# Substitutions in a nanobody against a STAS/SEC14 domain-containing protein

The target was a STAS/SEC14 domain-containing protein from Bacteroidota, possibly a single domain of it. Its site combined helices and loops, and the binder was a 116-residue nanobody (VHH).

Target sequence: MVKAFYKDEYATIELDESIPCIKLTLNGVPRYSEHYNFVQMKRLELMRQEIRNYPKLHMLTDSRTAGPVLDEDVAYFRGHVMPEMEKAGVRYLAIVMPSSKFTQLTIREMIDEATIMKVQFFDSIRDARHWLRKMTLL

Starting nanobody: QLQLVESGGGLVQAGGSLRLSCTASGSTYSMGWFRQGPGKEREFVAYIFRYRGSTYYADSVKGRFTISRDNAKNTLYLQMNSLKSEDTAVYYCAALVRGYGAIIVWGKGTRVTVSS

Predicted complex (target, then binder):
Amino acid sequence: MVKAFYKDEYATIELDESIPCIKLTLNGVPRYSEHYNFVQMKRLELMRQEIRNYPKLHMLTDSRTAGPVLDEDVAYFRGHVMPEMEKAGVRYLAIVMPSSKFTQLTIREMIDEATIMKVQFFDSIRDARHWLRKMTLL
Amino acid sequence: QLQLVESGGGLVQAGGSLRLSCTASGSTYSMGWFRQGPGKEREFVAYIFRYRGSTYYADSVKGRFTISRDNAKNTLYLQMNSLKSEDTAVYYCAALVRGYGAIIVWGKGTRVTVSS
């Protein structure tokens, strides 16, 4: 599987074999909600392809340069993306937060605490990667 | 172009109360209150998510301030109780709206002065 699975002006999706995790890097905002939905489904596509190749495979979202998330995209993430992540075998999701408090709050609203996934927020990519490596070693 | 107009600021004695309002010229997504004190950077005060109604508060205002909204009137409120001198600031309304992507629109602010 190639590392740079998907890339556009908003999102880059790649496999980070060193952790391992499916890494989503966000820049700004999606053009529209169908673009947001497509990106989330592409991340899941890579997860489903790669899960058989690793005893443990995590997810990381790098939101440091992300803009705020619209309410309907929040709803889609909670109602569709998180359940599909759980079904695909995701147990650990690290989210690296932007500096904007308003944007942080929109991101925090996406998390449905009813799943068995453990979601943790970080101020730095380094701490997020460290946490995920620890989860791989368990 | 969406506009946000704050009102309800003024001079109040410490321990007193004020209610701020912010009327939007159209529908918004999530909304919040921020403030900027003299010589300070703008800081978060309170936020309310439109559809779920979830609320979040800065630690410095928890238990004293209450955020709410009336979607039918496109109006955001901040009930400020037990006011302290450190609450003195210009209070700004902010709203998430759809433009070219998601954007944050800011009001012009309303001044709150808490005297001792």

Numbering runs sequentially along each chain, without an antibody scheme. The target site included hydrophobic Pro68, Leu70, Phe102 and Leu105, acidic Asp71, Glu72 and Glu109, and basic Arg78. None of these nanobodies was made or assayed; all structures and outcomes were computed. Each mutant was built on and compared with the incumbent, the best design up to that point.

## Y56N

Let's talk about Y56N: it left predicted binding about the same. Binder Tyr56 had rested against target Leu105 and hydrogen-bonded to Glu109. Asparagine kept only the Leu105 contact, suggesting that this hydrogen bond was dispensable. The starting design remained the incumbent.

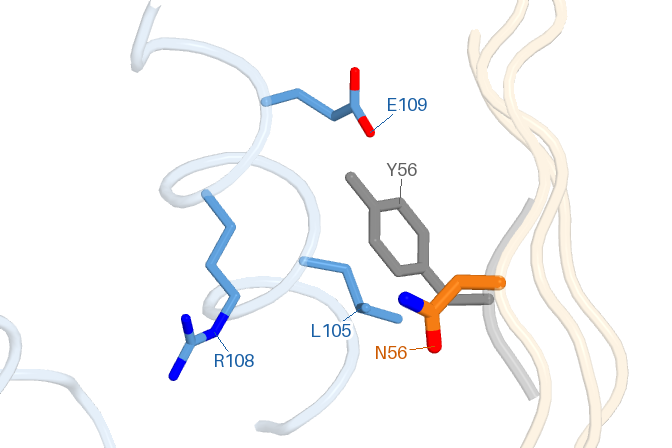
Y56N is shown near target Leu105, Arg108 and Glu109, with the old side chain gray, the new one orange and target residues blue. The close-ups each come from a single predicted structure, whose polar contacts are dashed; a bond that most other predictions lack is treated as absent in the text.

## L96T

Modeling suggested that, upon L96T, the binder lost affinity. Binder Leu96 had nestled against target Pro68, Leu70 and Phe102, and the shorter, more polar threonine probably could not fill that hydrophobic space. The mutant could not be placed reliably on the target and was dropped.

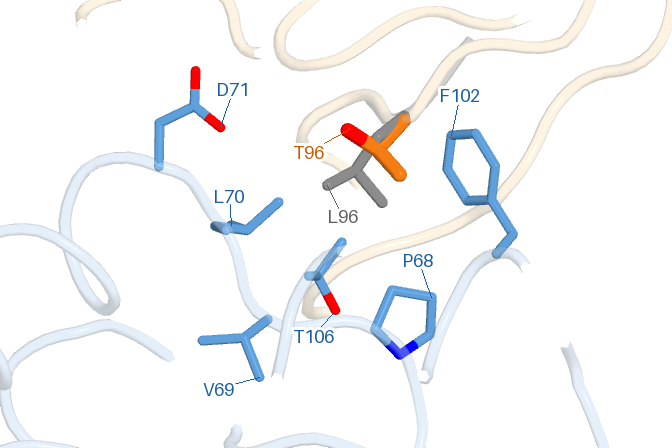
L96T is shown with target Pro68, Leu70, Phe102 and their neighbors.

## S54V/L96Q

Carrying S54V/L96Q, the binder fell far short of the incumbent in predicted binding. Valine removed the hydroxyl that binder Ser54 had offered target Glu109, while glutamine put an amide in place of hydrophobic Leu96. No trustworthy complex emerged. L96T made position 96 the natural suspect, but neither substitution was tried alone.

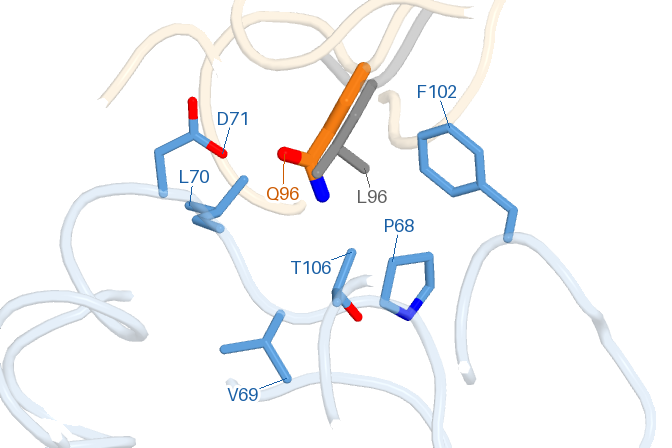
L96Q is shown with target Pro68, Leu70, Phe102 and their neighbors.

## Y29G/Y51L

So here was the deal with Y29G/Y51L: it was predicted to bind better, and it became the incumbent. Binder Tyr29 had lain across target Leu70, Asp71 and Glu72, hydrogen-bonding to the last, whereas glycine merely grazed Asp71. Binder Leu51 preserved the old tyrosine's contact with Asp71, and binder Ser30 gained a backbone hydrogen bond to that aspartate. Less bulk or more flexibility may have let the loop settle, though the credit belonged to the pair.

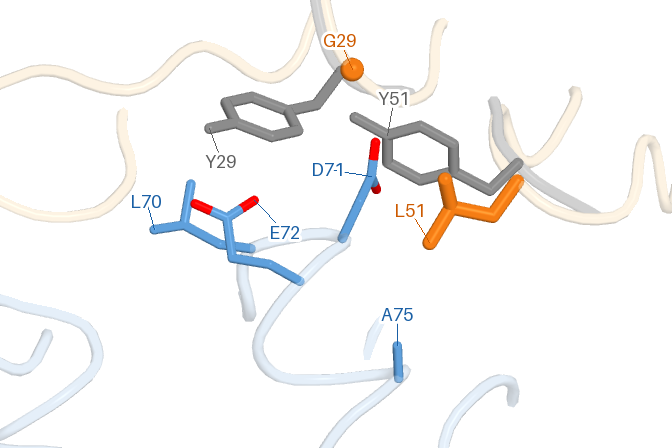
Y29G/Y51L is shown with target Leu70, Asp71, Glu72 and Ala75.

## F49S

Put simply, F49S made the binder stick far more tightly in the prediction. Binder Phe49 had pressed against target Asp71, Val74 and Glu109, whereas serine touched Glu109 and hydrogen-bonded to it. Binder Arg50 now reached target Asp71 and binder Leu51 reached Ala75, although binder Tyr56 stopped leaning on Glu109. A small hydroxyl plausibly suited the space between carboxylates better than a bulky, nonpolar ring. F49S joined Y29G/Y51L in the incumbent.

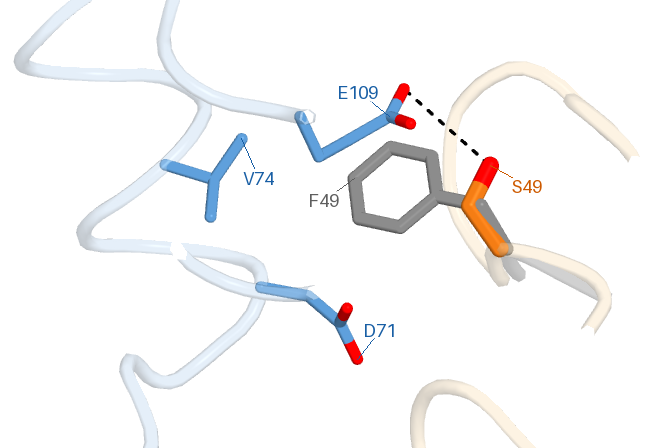
F49S is shown with target Asp71, Val74 and Glu109.

## G99L

What G99L produced was essentially unaltered predicted binding. Neither glycine nor leucine at binder position 99 made a lasting contact, so the added side chain apparently had nothing to grip. It was not kept.

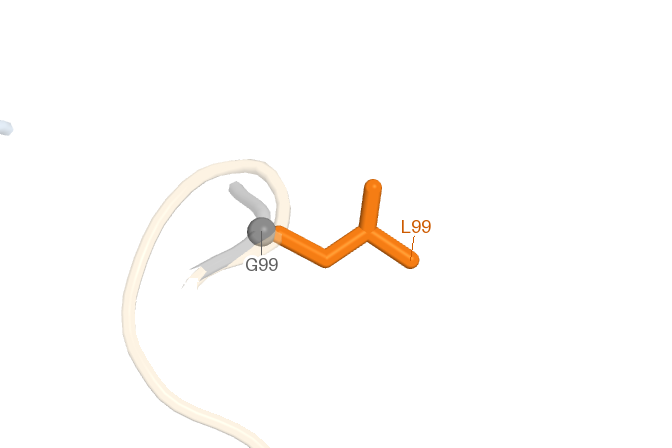
G99L is shown with no target residue close enough to draw.

## S30A/Y56A

Now for S30A/Y56A: it hurt predicted binding and was dropped. Binder Ser30 had hydrogen-bonded to target Asp71, including through the backbone, while alanine touched target Phe102 instead. Binder Ala56 kept the Leu105 contact without the bond to Glu109, and binder Arg50 lost Asp71. Since Y56N had been tolerated, the losses around Asp71 seemed the likelier cause, though trimming position 56 further could also have mattered.

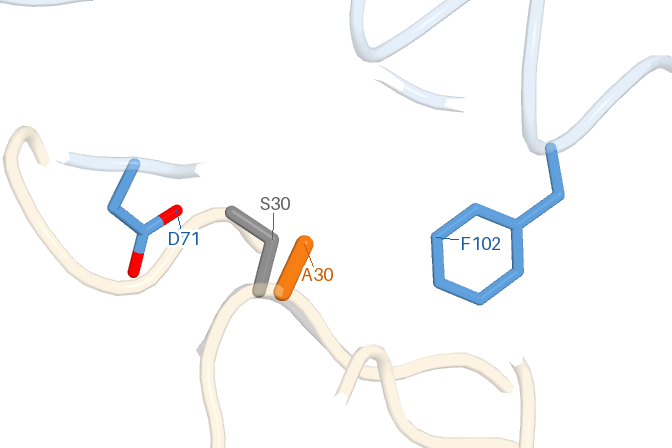
S30A is shown with target Asp71 and Phe102.

## L51I

Modeling suggested that the binder retained its affinity upon L51I. Binder Leu51 had touched target Asp71 and Ala75, while its isomer reached only Asp71, and binder Tyr56 leaned on Glu109 again. The Ala75 contact therefore looked nonessential. Leucine stayed.

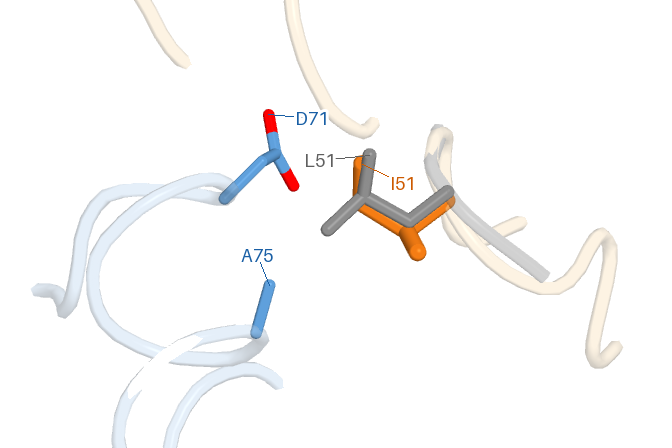
L51I is shown with target Asp71 and Ala75.

## S49K/A102V

With S49K/A102V, the binder badly underperformed the incumbent in predicted binding. Binder Ser49 had bonded to target Glu109, and binder Ala102 had fitted against target Pro68 and Leu70. Both replacements were larger, making crowding plausible, but there was no dependable bound structure in which to check either.

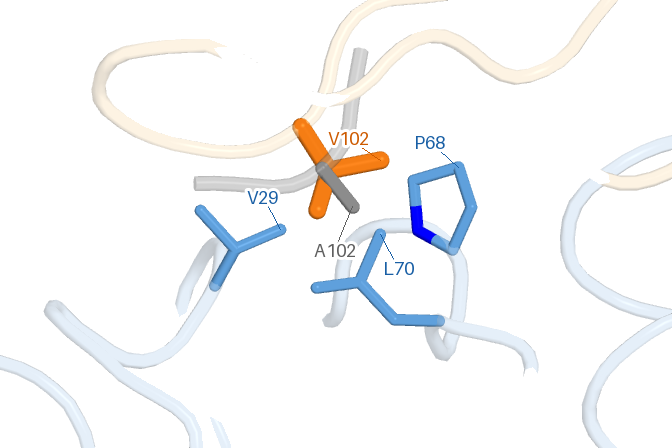
A102V is shown with target Val29, Pro68 and Leu70.

## S54T

The story with S54T was that it was predicted to bind about the same. Threonine retained a hydroxyl and the hydrogen bond from binder position 54 to target Glu109. Binder Tyr56 lost its own bond to that glutamate, again without apparent cost. The incumbent kept serine.

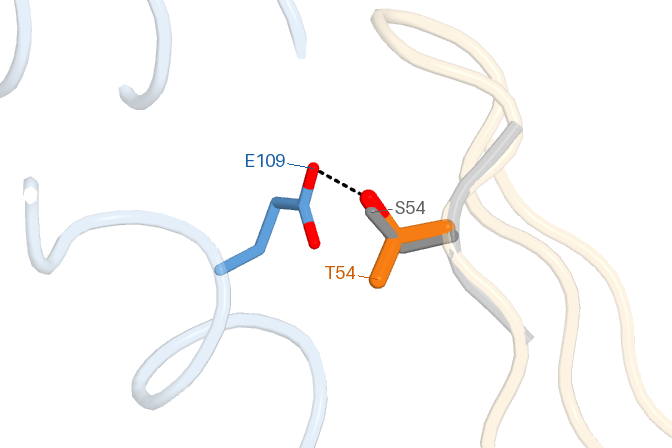
S54T is shown with target Glu109.

## V97T

In short, V97T left the modeled binder sticking much as before. Both side chains at binder position 97 only brushed target Leu70. Binder Tyr100 picked up target Arg31 and Tyr32, while binder Leu96 lost Leu70 and binder Ala102 lost Pro68. These shifts may have canceled out, and valine stayed.

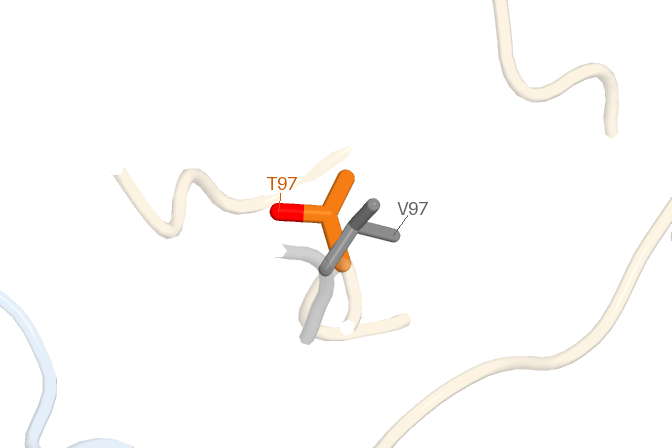
V97T is shown with no target residue close enough to draw.

## S54Y/A102W

What S54Y/A102W produced was far weaker predicted binding. Binder Tyr54 skimmed target Glu109 without serine's hydrogen bond, and binder Trp102 touched Leu70 but no longer Pro68. Binder Tyr47 gained a bond to Glu109, yet binder Ser49 stopped nestling against it. Target Asp71 also lost its backbone bond with binder Ser30 and its contact with Arg50. Together, the large rings probably disturbed the wider fit.

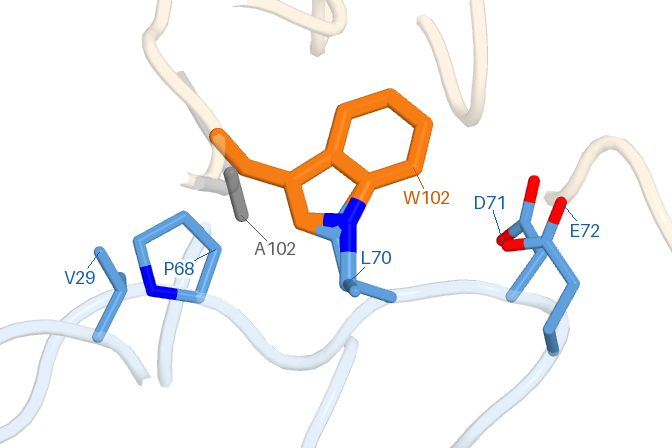
A102W is shown with target Val29, Pro68, Leu70, Asp71 and Glu72.

## S49R/Y100N

Let's turn to S49R/Y100N: it hurt predicted binding severely. Binder Arg49 replaced serine's hydrogen bond to target Glu109 with a salt bridge, but binder Arg50, Leu51 and Arg52 lost their packing against target Asp71, Ala75 and Arg78, respectively. Binder position 100 gave up only a faint contact with target Val29. The long arginine may have pushed its loop away despite the favorable charge, although it was not tried alone.

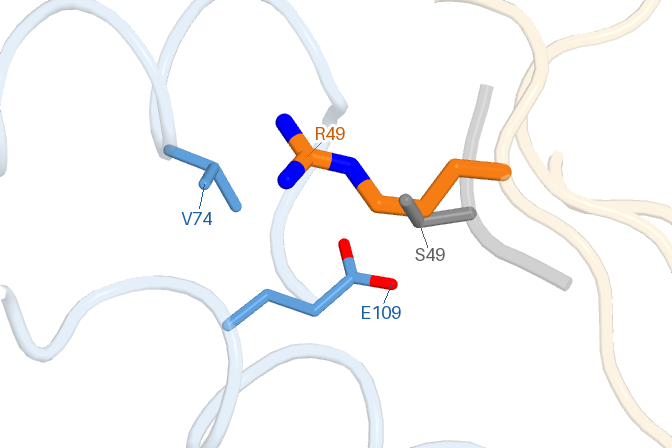
S49R is shown with target Val74 and Glu109.

## G99L/Y100G

According to the modeling, the binder held its affinity upon G99L/Y100G. Binder position 99 remained unengaged, and position 100 swapped a glancing contact with target Val29 for one with Arg31. This stretch appeared peripheral, which strengthened the case against Arg49 in the previous mutant. Neither substitution was kept.

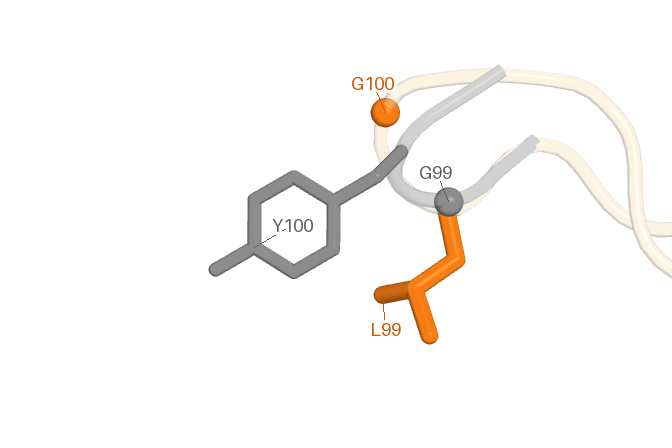
G99L/Y100G is shown with no target residue close enough to draw.

## R52W/R98W

The binder carrying R52W/R98W trailed the incumbent in predicted binding. Binder Arg52 and Arg98 had formed salt bridges with target Glu109 and Glu72, respectively. Both bridges vanished, leaving Trp52 against target Val74 and Arg78, and Trp98 against Leu70. Binder Ser30 also lost its backbone bond to Asp71, and binder Leu51 lost Ala75. Relieving the like-charge approach between Arg52 and target Arg78 apparently did not repay these losses.

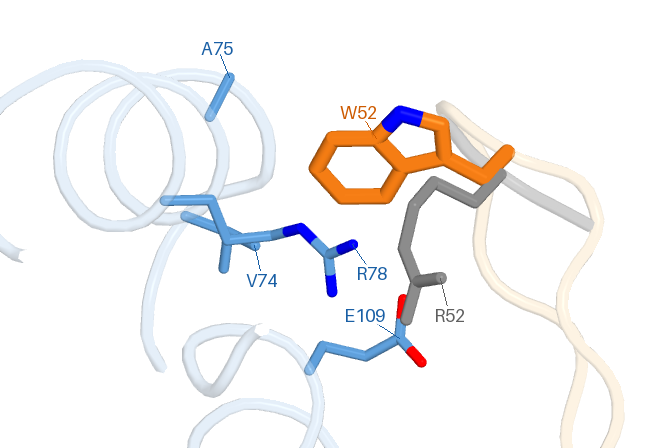
R52W is shown with target Val74, Ala75, Arg78 and Glu109.

## S54L/A102M

Here was the deal with S54L/A102M: it was predicted to bind far worse. Binder Met102 still touched target Pro68 and Leu70, but binder Leu54 found no stable partner. Target Glu109 lost its hydrogen bonds from binder positions 54 and 56 and its salt bridge with Arg52, while binder Ala94 left target Phe102. The missing hydroxyl, the added bulk or both could have been responsible.

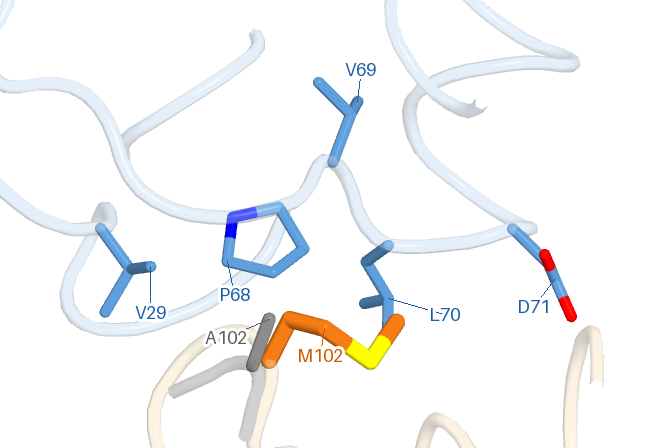
A102M is shown with target Val29, Pro68, Val69, Leu70 and Asp71.

## G101L

Simply put, G101L left the binder sticking about as tightly in the prediction. Binder Gly101 had skirted target Val29, Pro30 and Arg31. Leucine made fuller contact with Val29, but binder Ala102 lost target Pro68, perhaps an even trade. The incumbent stood.

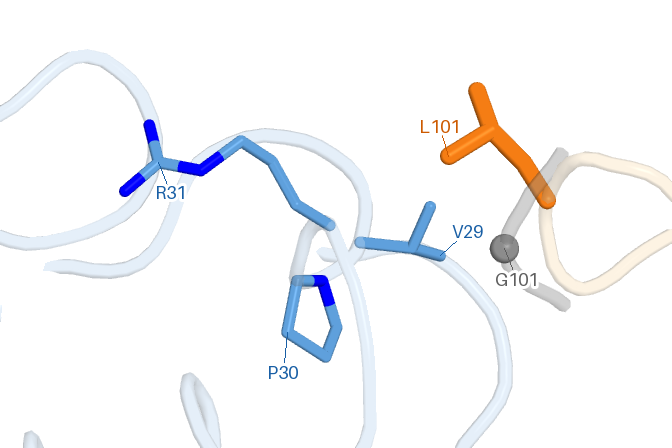
G101L is shown with target Val29, Pro30 and Arg31.

## The overall best design

The best design carried Y29G/F49S/Y51L. It was predicted to bind far better than the start, and its interface was modeled with confidence.

Final nanobody: QLQLVESGGGLVQAGGSLRLSCTASGSTGSMGWFRQGPGKEREFVAYISRLRGSTYYADSVKGRFTISRDNAKNTLYLQMNSLKSEDTAVYYCAALVRGYGAIIVWGKGTRVTVSS

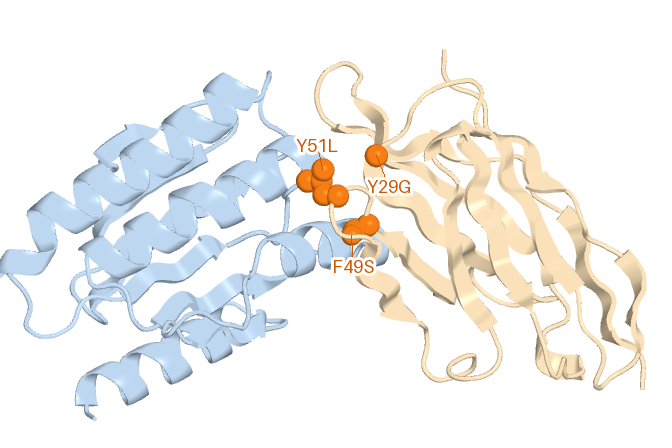
The final complex is shown with the target pale blue, the binder pale orange and the Y29G/F49S/Y51L positions as orange spheres.

## What this target wants from a binder

The predictions favored hydrophobic cover for target Pro68, Leu70, Phe102 and Leu105. Binder Leu96 appeared central, since both mutants with a polar residue there fared worse. Binder Ala102, Phe34, Phe44, Tyr47, Ala94 and Ile104 added to that cover, though only Ala102 among them was varied.

Around the target's acids, the predictions favored small hydroxyl side chains and well-placed arginines. Binder Ser30 paired with Asp71, Arg98 with Glu72, and Ser49, Arg52 and Ser54 with Glu109. Serine at 49 gave the clearest single gain, and threonine served about as well as serine at 54. Binder Gly29 and Leu51 were jointly preferred over tyrosines, while positions 97 and 99 to 101 tolerated the substitutions tried.

The predictions argued against bulk at binder position 49, even with a complementary charge, and against polarity at 96. On the less certain evidence of paired substitutions, they also discouraged enlarging binder Ala102, replacing Ser30 or Ser54 with nonpolar or bulky residues, and trading the salt-bridging arginines for aromatics.